The target was an ABM domain-containing protein from Actinomycetota.

Target sequence: MIIRVTDTAIDPEDLERCTRMLKDHITPALASLSGSRGIEIHVRVDESHGDLVEVAVVSRWDHRDAMELAVRSDEYTDAMAELRPLFQQAPIVRIFELVD

Starting antibody Fv, with the heavy and light chains each numbered sequentially: VH: DVQLQESGPSLVKPSQTLSLTCSVTGDTSNFRKWSWIRKFPGNRLEYMGFVRKDGSAEYNPSLKSRISITRDTSKNQYYLDLNSVTTEDTATYYCANWELDYWGQGTLVTVSA VL: DIVLTQSPATLSVTPGNSVSLSCRASQSVDAVVHWYQQKSHESPRLLIKYTKKLESGIPSRFSGSGSGTDFTLSINSVETEDFGMYFCQQDQFGPITFGGGTKLEIK

Modelled complex:
């Protein structure tokens, strides 16, 4: 199982808009493909970037090919283009393999 | 629409601080972050860093010890200070929004003794 | 840092012919590559974002393709106004980086 984590910081005033766009556009774009096994949106609550709020999208995949197809899709990239002005830093992307 | 304009000296001596101003006009309501980019002789582009709405900044690690990007919220102005310049800092300097779809005209800064 | 390698460094073409410009990333940046044109004495102009999404006002003879590590900007039937520098740029991973550029010049 492959886990993708995409993390950035958001201005608090944009947080509700950001999370709504993630739910309405990013989640369906990632969930629609064969091999998608779950998508979660995380808002960090312990340490902060000063006044900024850390937000992450965590997605689970049967294999890397399914993940790559999803994040290269028009649906995903259209949504990311609209979200990009809200990012307060370049997103950090990490890809993990689940160890059981 | 927004317009960006760089201003500052065109000639700086080695070891001095290069200081530039970016003045932004037009509707800035959808713009939160402002970048500095430079183009060296030979056409190589280098992203220098950006400043956020709250005044915090992020810098290219290659410049981190020498660069400061700041803002004046009341003037819609953004500032680049590059310390301890050498002739290798000769470049055309641009300001832009963070998304890099609106750019200033650029200003050539020559570092020469 | 992600290194973007553009090739060729210079491309000579007769107006009316078609060309393709290459951008190769040192690791996968998925689809997060943008293309800029810079003519002499002008600032860079965004042509394409996210590999293939043509910006408003850019002629349809420009197109982009690729994914992962290999990206291409194509110009069908090059016009005299198209000569200049072309840069690819990625912001999938910080810091933002640019390719070394391809100069498109008249043959």
């Amino acid at each position: 199982m492959i886990i993708r984590v995409t993390d950035t910081a958001i201005d608090p005033e944009d947080l509700e808009r950001c999370t709504r766009m993630l739910k309405d556009h990013i989640t369906p774009a990632l969930a629609s493909l064969s091999g998608s096994r779950g998508i979660e949106i995380h808002v960090r609550v312990d340490e902060s970037h000063g006044d900024l709020v850390e937000v992450a999208v965590v997605s689970r995949w049967d294999h890397r090919d399914a993940m790559e197809l999803a994040v290269r899709s028009d649906e995903y990239t259209d949504a990311m283009a609209e979200l990009r002005p809200l990012f307060q830093q370049a997103p950090i992307v990490r890809i993990f393999e689940l160890v059981d | 629409d927004v317009q960006l304009q760089e201003s500052g000296p065109s000639l700086v001596k080695p070891s001095q601080t290069l200081s530039l101003t970016c003045s932004v006009t037009g509707d800035t309501s959808n713009f939160r972050k402002w970048s500095w980019i430079r183009k060296f002789p030979g056409n190589r582009l280098e992203y220098m860093g950006f400043v956020r709405k709250d005044g915090s900044a992020e810098y290219n690690p290659s410049l981190k010890s020498r660069i400061s990007i700041t803002r004046d919220t009341s003037k819609n102005q953004y500032y680049l200070d590059l310390n301890s310049v050498t002739t290798e800092d000769t470049a055309t300097y641009y300001c832009a929004n963070w998304e890099l779809d609106y750019w200033g005209q650029g200003t050539l800064v020559t570092v020469s003794a | 840092d992600i290194v973007l390698t553009q090739s060729p460094a210079t491309l000579s073409v007769t107006p009316g012919n078609s060309v393709s410009l290459s951008c190769r990333a040192s690791q996968s940046v998925d689809a997060v590559v943008h293309w800029y044109q810079q003519k002499s004495h002008e600032s860079p102009r965004l042509l394409i974002k996210y590999t293939k999404k043509l910006e408003s006002g850019i002629p349809s003879r420009f197109s982009g393709s690729g994914s992962g590590t290999d990206f291409t900007l194509s110009i069908n039937s090059v016009e005299t106004e198209d000569f200049g520098m072309y840069f690819c740029q990625q912001d999938q991973f910080g810091p933002i980086t640019f390719g070394g550029g391809t100069k498109l010049e008249i043959k």

All structures and changes in binding described here were computed from modelled interfaces, and none was measured.

## Variant 1: heavy R32Y and W98F

Heavy Arg32 in CDR-H1 formed salt bridges with target Glu13 and Asp14, while heavy Trp98 in CDR-H3 lay against target Arg84 and Phe87. Replacing them with tyrosine and phenylalanine was expected to reduce affinity greatly. No reliable binding mode emerged. The loss of charge, the smaller ring or both could have been responsible.

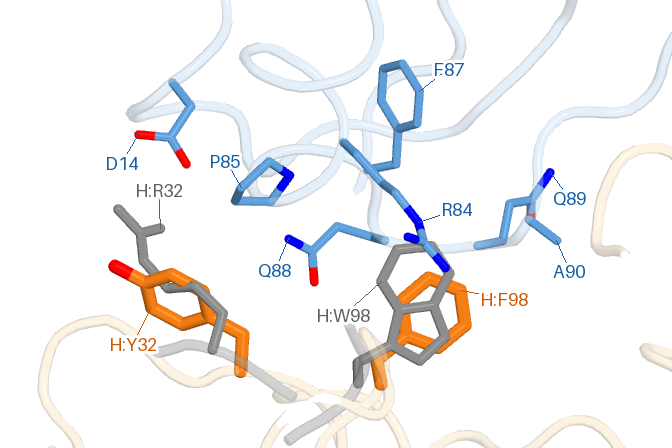
Heavy R32Y and W98F with target Asp14, Arg84 and Phe87, showing old side chains in gray, new ones in orange and target residues in blue. Here and below, any dashes link polar atoms that lie close in one sampled model; a bond that most other predictions lack is treated as absent in the text.

## Variant 2: light D91Y and F93L

In CDR-L3, light Asp91 paired with target Arg84, and light Phe93 had no consistent partner. Together, D91Y and F93L were predicted to be severely damaging, and the complex could not be modelled with confidence. Putting a bulky neutral ring in place of the arginine's counter-charge was a plausible cause, although it was not tested alone.

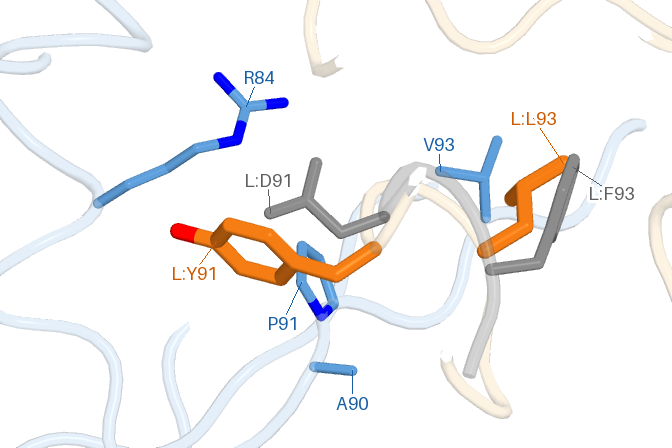
Light D91Y and F93L with target Arg84, Pro91 and Val93.

## Variant 3: light K53D

Light Lys53 in CDR-L2 rested on a target helix, making a hydrogen bond to Thr77 and a salt bridge with Asp78. Its replacement by aspartate was expected to reduce affinity sharply, and left the docking uncertain. A short acidic side chain would probably forfeit those bonds and face repulsion from target Asp74 and Asp78.

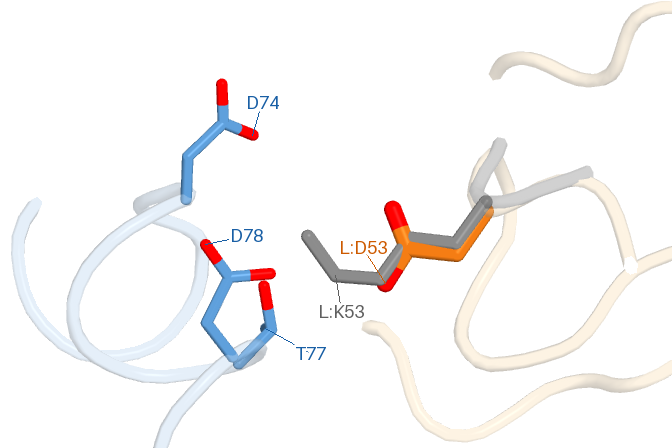
Light K53D, laid onto the parent's pose, with target Asp74, Thr77 and Asp78.

## Variant 4: heavy F50Y and light Y50P

Heavy Phe50 in CDR-H2 only grazed target Gln88 and Gln89, whereas light Tyr50 in CDR-L2 covered Thr77, Met80 and Ala81 on the target helix. The two replacements were predicted to be highly damaging, with no dependable placement of the antibody. Proline could hardly cover the same surface as tyrosine, but the hydroxyl added to the heavy chain may also have mattered.

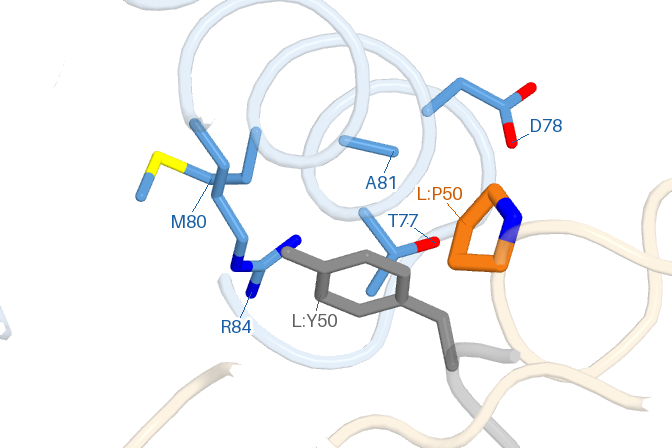
Light Y50P with target Thr77, Met80 and Ala81.

## Variant 5: heavy F50L and light Y50M

The same rings, heavy Phe50 at the edge of the target's glutamines and light Tyr50 on its helix, became leucine and methionine. A large reduction in affinity was expected, and the binding mode was again unresolved. Hydrophobic character alone seemed insufficient at one or both sites, perhaps because a flat ring fitted better than a flexible chain.

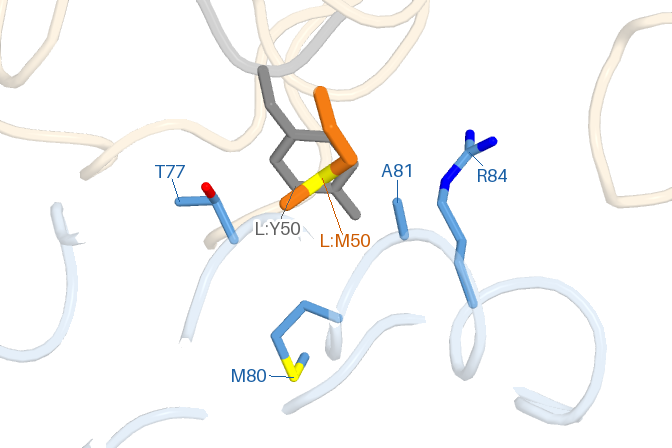
Light Y50M with target Thr77, Met80 and Ala81.

## Variant 6: heavy R32K and W98Y

Lysine kept the positive charge that heavy Arg32 presented to target Glu13 and Asp14, and tyrosine kept a ring where heavy Trp98 met target Arg84 and Phe87. The pair was predicted to be very damaging and gave no trustworthy complex. As in variant 1, the broad indole of tryptophan had been removed, a possible common cause that neither variant isolated.

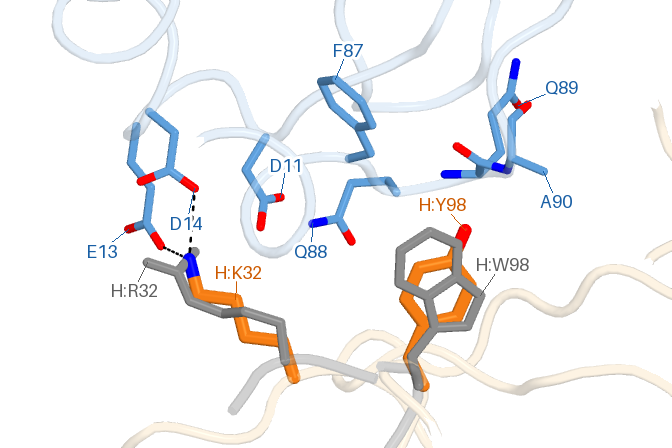
Heavy R32K and W98Y with target Glu13, Asp14 and Phe87.

## Variant 7: light Q92L and F93Y

Light Gln92 in CDR-L3 brushed target Arg4, Pro91 and Val93, and its neighbour Phe93 made no lasting contact. Changing them to leucine and tyrosine was expected to enhance affinity, and this variant became the parent.

Both new side chains settled against Val93 on a target strand. Heavy Trp98 also reached target Gln89, and light Asp91 fitted more closely against target Arg84. Covering the nonpolar valine probably helped, though the credit could not be divided between the replacements.

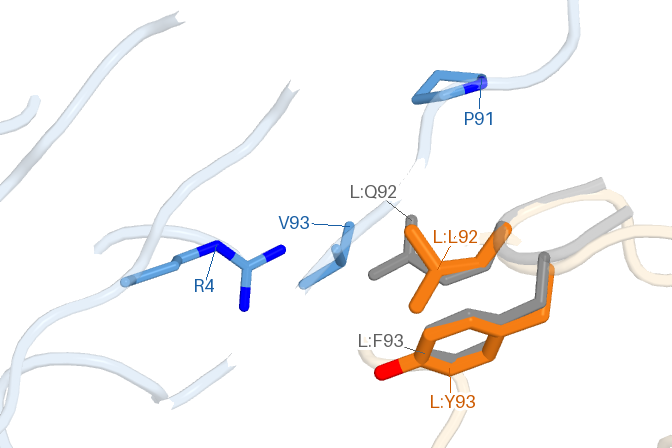
Light Q92L and F93Y with target Arg4, Pro91 and Val93.

## Variant 8: heavy R32E and light I96V

R32E reversed the charge of heavy Arg32, the salt-bridge partner of target Glu13 and Asp14. I96V shortened light Ile96, a CDR-L3 residue with no regular target contact. The combination was predicted to be advantageous, and both replacements were carried forward.

Heavy Glu32 now lay near the like charge of target Glu13, and light Val96 remained out of contact, so the contacts did not explain the gain. The arginine's salt bridges were evidently dispensable in this parent, which pointed further toward heavy Trp98 as the problem in variants 1 and 6.

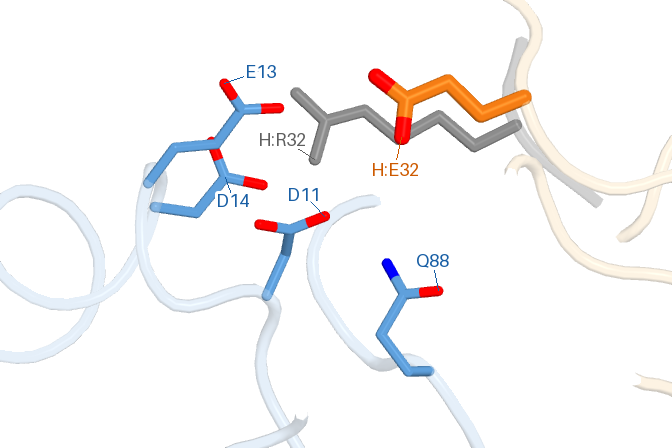
Heavy R32E with target Asp11, Glu13, Asp14 and Gln88.

## Variant 9: heavy R52P and light K53I

Heavy Arg52 in CDR-H2 lay against target Leu52 and Gln88 and hydrogen-bonded to the backbone of the latter. Light Lys53 still engaged target Thr77 and Asp78. Proline and isoleucine at these positions were expected to reduce affinity, and the parent was retained.

Heavy Pro52 only skimmed target Gln88, as light Ile53 did target Asp78 and Ala81. Heavy Phe50 and heavy Lys53 gained contacts with target Gln89 and Asp11, respectively, but others disappeared, including the salt bridge from light Asp30 to target Arg72. An uncharged isoleucine seemed a poor match for the acidic helix.

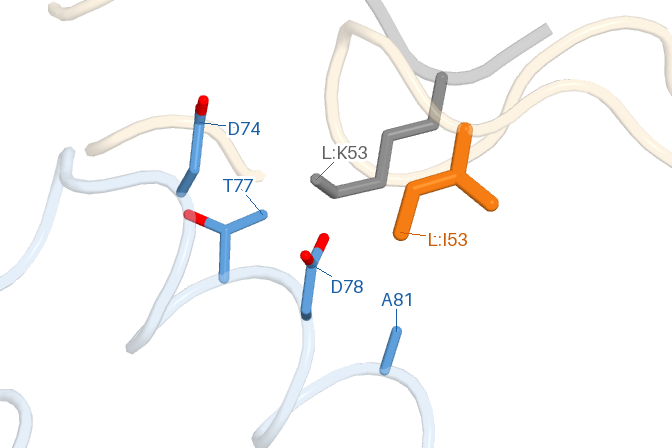
Light K53I with target Asp74, Thr77, Asp78 and Ala81.

## Variant 10: heavy R52Y and light L92I

Tyrosine replaced heavy Arg52 beside target Leu52 and Gln88, and isoleucine replaced light Leu92 on target Val93. This variant was predicted to be severely damaging, and its orientation on the target could not be established. Either a bulky ring or a branch nearer the backbone might have spoiled the fit.

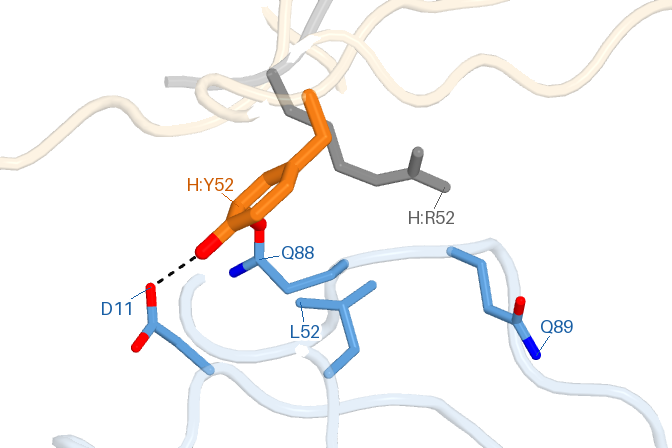
Heavy R52Y with target Leu52, Gln88 and Gln89.

## Variant 11: heavy R52P

Proline alone was substituted for heavy Arg52, removing the side chain that touched target Leu52 and bonded to the Gln88 backbone. The replacement was expected to enhance affinity and passed into the new parent.

Heavy Pro52 sat against target Gln88. Within the heavy chain, Lys33 gained contact with target Phe87, Phe50 with target Gln89, and Lys53 with target Asp11 through a salt bridge. Some contacts of heavy Trp98, heavy Glu99 and light Asp91 were lost. The compact, rigid proline may have let its neighbours approach the target more closely. Since variant 9 had the same parent, its loss could now be traced to adding light K53I.

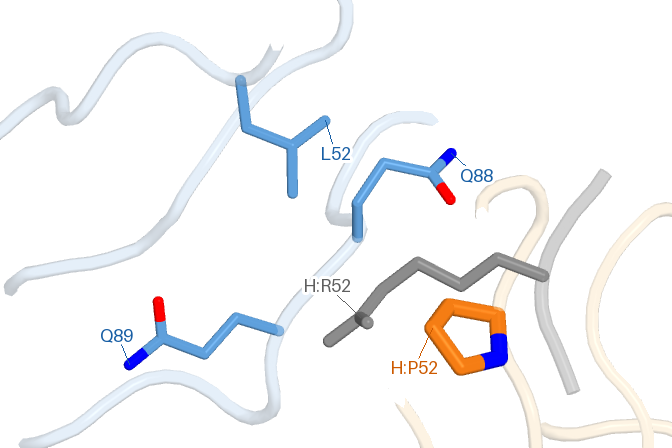
Heavy R52P with target Leu52, Gln88 and Gln89.

## Variant 12: heavy E99Y and light Y93L

Heavy Glu99 in CDR-H3 made only glancing contact with target Arg84 and Pro85, while light Tyr93 rested on target Val93. Replacing both was expected to reduce affinity substantially, and no convincing complex was obtained. Leucine at light 93 had also featured in variant 2, suggesting a need for a ring there, although losing an acid near target Arg84 could explain both results too.

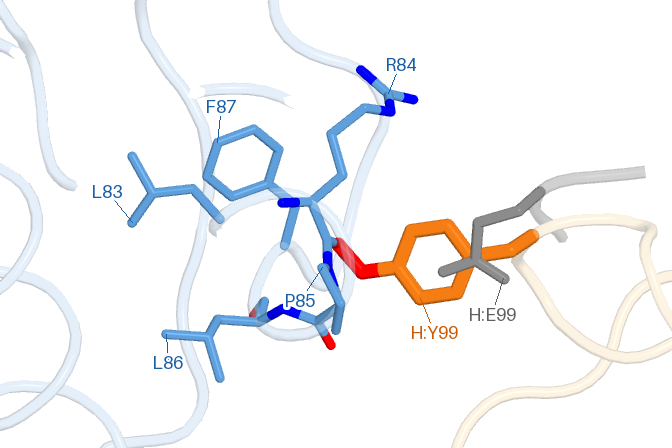
Heavy E99Y with target Arg84, Pro85 and Phe87.

## Variant 13: heavy P52R and light A31S

Heavy Pro52, in contact with target Gln88, reverted to arginine, and light Ala31, which met target Arg72 from CDR-L1, became serine. The changes were predicted to be strongly damaging.

The arginine recovered its hydrogen bond to the Gln88 backbone, but heavy Lys33 and Phe50 lost their close fit to the target's Phe87–Gln89 loop. Light Ser31 made only faint contact with target Arg72 and Thr77. Undoing variant 11 probably accounted for part of the loss, and the more polar serine may have added to it.

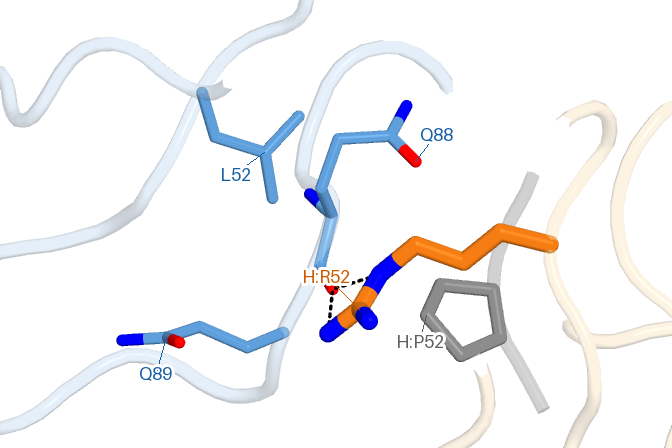
Heavy P52R with target Leu52, Gln88 and Gln89.

## Variant 14: heavy F50S

Heavy Phe50, which lay against target Gln89 in this parent, was replaced by serine. This single change was expected to reduce affinity greatly and left no well-defined binding mode. A small polar residue presumably could neither cover the glutamine nor support the surrounding antibody loops as the ring had.

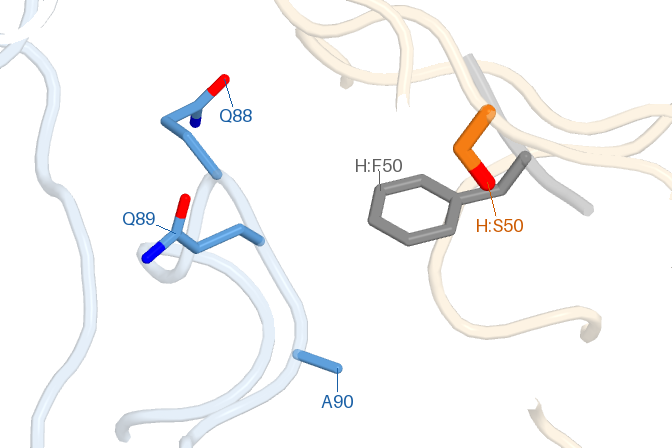
Heavy F50S with target Gln88, Gln89 and Ala90.

## Variant 15: heavy D54E and light D30S

Heavy Asp54 in CDR-H2 touched target Leu52. Light Asp30 in CDR-L1 bridged target Arg4 and Arg72 and contacted Val71, with the like charge of Glu68 nearby. Lengthening the first to glutamate and neutralising the second to serine was predicted to be highly damaging, and the modelled arrangement was unreliable. Leaving the arginines without their acidic partner seemed the likelier cause, but the effects were not separated.

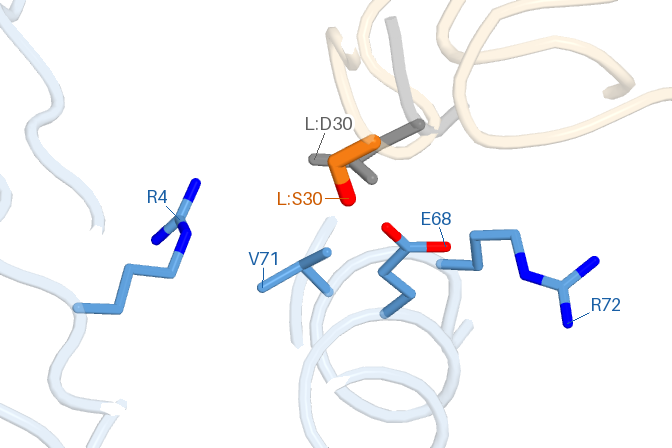
Light D30S with target Arg4, Glu68, Val71 and Arg72.

## Variant 16: heavy K53Q and light L92E

Heavy Lys53 in CDR-H2 formed salt bridges with target Asp11 and Glu13, while light Leu92 by now only bordered target Arg4, Pro91 and Val93. With glutamine and glutamate in their places, affinity was expected to be much reduced.

Light Glu92 made a new salt bridge with target Arg4, but heavy Gln53 scarcely reached target Asp11 and Gln88. Heavy Pro52 and Asp54 also lost their contacts. The new ion pair apparently could not compensate for the loosening of CDR-H2.

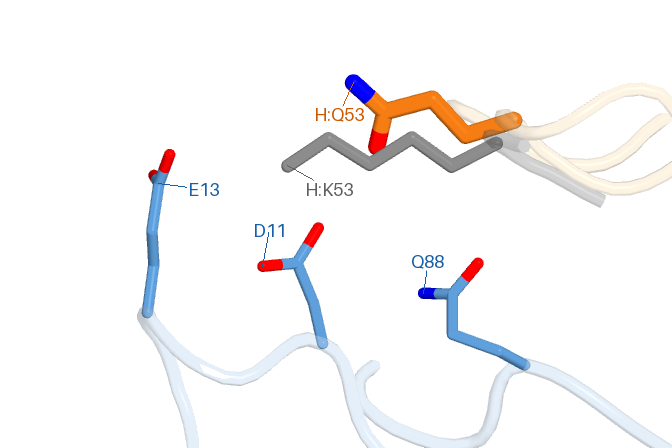
Heavy K53Q with target Asp11, Glu13 and Gln88.

## Variant 17: heavy D54S and E58Y

Both replacements fell in CDR-H2, where heavy Asp54 touched target Leu52, and heavy Glu58 lay along target Gln89 and hydrogen-bonded to the Ala90 backbone. They were predicted to be very damaging, and the antibody could not be positioned with any certainty. Tyrosine may have been unable to reproduce the backbone bond, or serine may have been too small for its site.

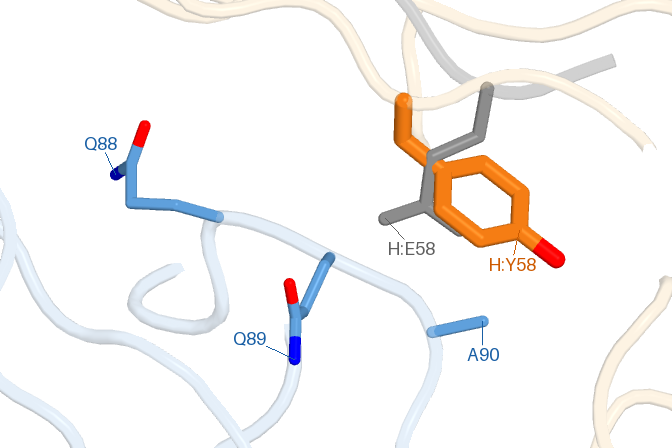
Heavy E58Y with target Gln88, Gln89 and Ala90.

## Variant 18: heavy D54N and light Y93W

Asparagine replaced heavy Asp54 next to target Leu52, and tryptophan replaced light Tyr93 on target Val93. The pair was predicted to be tolerated, with affinity about unchanged, and the parent was kept.

Both new residues preserved those contacts, although light Lys53 lost a salt bridge with target Asp74. Shape appeared to matter more than charge at heavy 54, and light 93 seemed able to accommodate a larger ring.

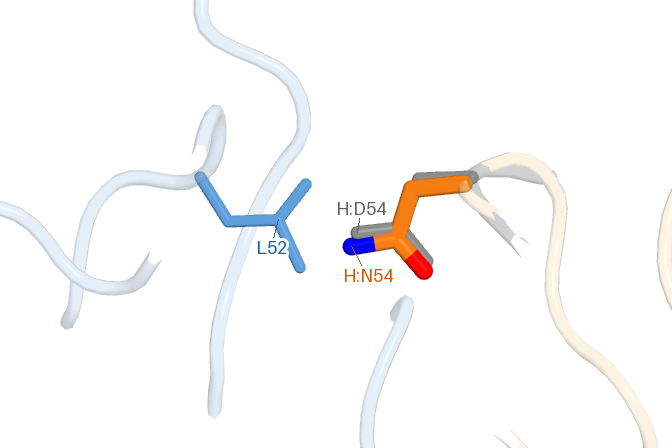
Heavy D54N with target Leu52.

## The final design and the target's preferences

The best design was variant 11, which carried heavy R32E and R52P with light Q92L, F93Y and I96V. Its interface was modelled with confidence, and its predicted affinity was far higher than that of the starting antibody.

Final sequence: VH: DVQLQESGPSLVKPSQTLSLTCSVTGDTSNFEKWSWIRKFPGNRLEYMGFVPKDGSAEYNPSLKSRISITRDTSKNQYYLDLNSVTTEDTATYYCANWELDYWGQGTLVTVSA VL: DIVLTQSPATLSVTPGNSVSLSCRASQSVDAVVHWYQQKSHESPRLLIKYTKKLESGIPSRFSGSGSGTDFTLSINSVETEDFGMYFCQQDLYGPVTFGGGTKLEIK

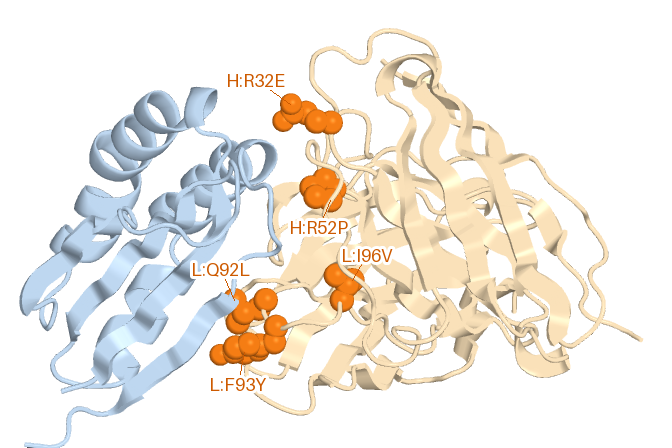
The whole final complex, with the target in pale blue, the antibody in pale orange and the side chains that differ from the start as orange spheres.

Around the target's Phe87–Pro91 loop, the predictions favored a compact proline at heavy 52 and a phenylalanine at heavy 50, and both of these preferences were supported by single replacements. Heavy Trp98 supplied a broad ring against the same loop, while heavy Lys33 and Glu58 bonded to its backbone. On the light chain, aromatic residues were favored at position 50, over the target helix, and at position 93, over target Val93, although that evidence came from paired changes.

The predictions also favored matching charges at particular sites. The clearest was light Lys53, facing target Asp74 and Asp78. Paired changes suggested keeping heavy Lys53 for target Asp11 and Glu13, light Asp30 for target Arg4 and Arg72, and light Asp91 for target Arg84.

The changes to avoid were acidic or aliphatic residues at light 53, serine at heavy 50 and, less certainly, smaller rings at heavy 98 or loss of the ring at light 50 or 93. Not every polar bond needed preserving: the best design had given up the salt bridges of heavy Arg32 and the backbone hydrogen bond of heavy Arg52.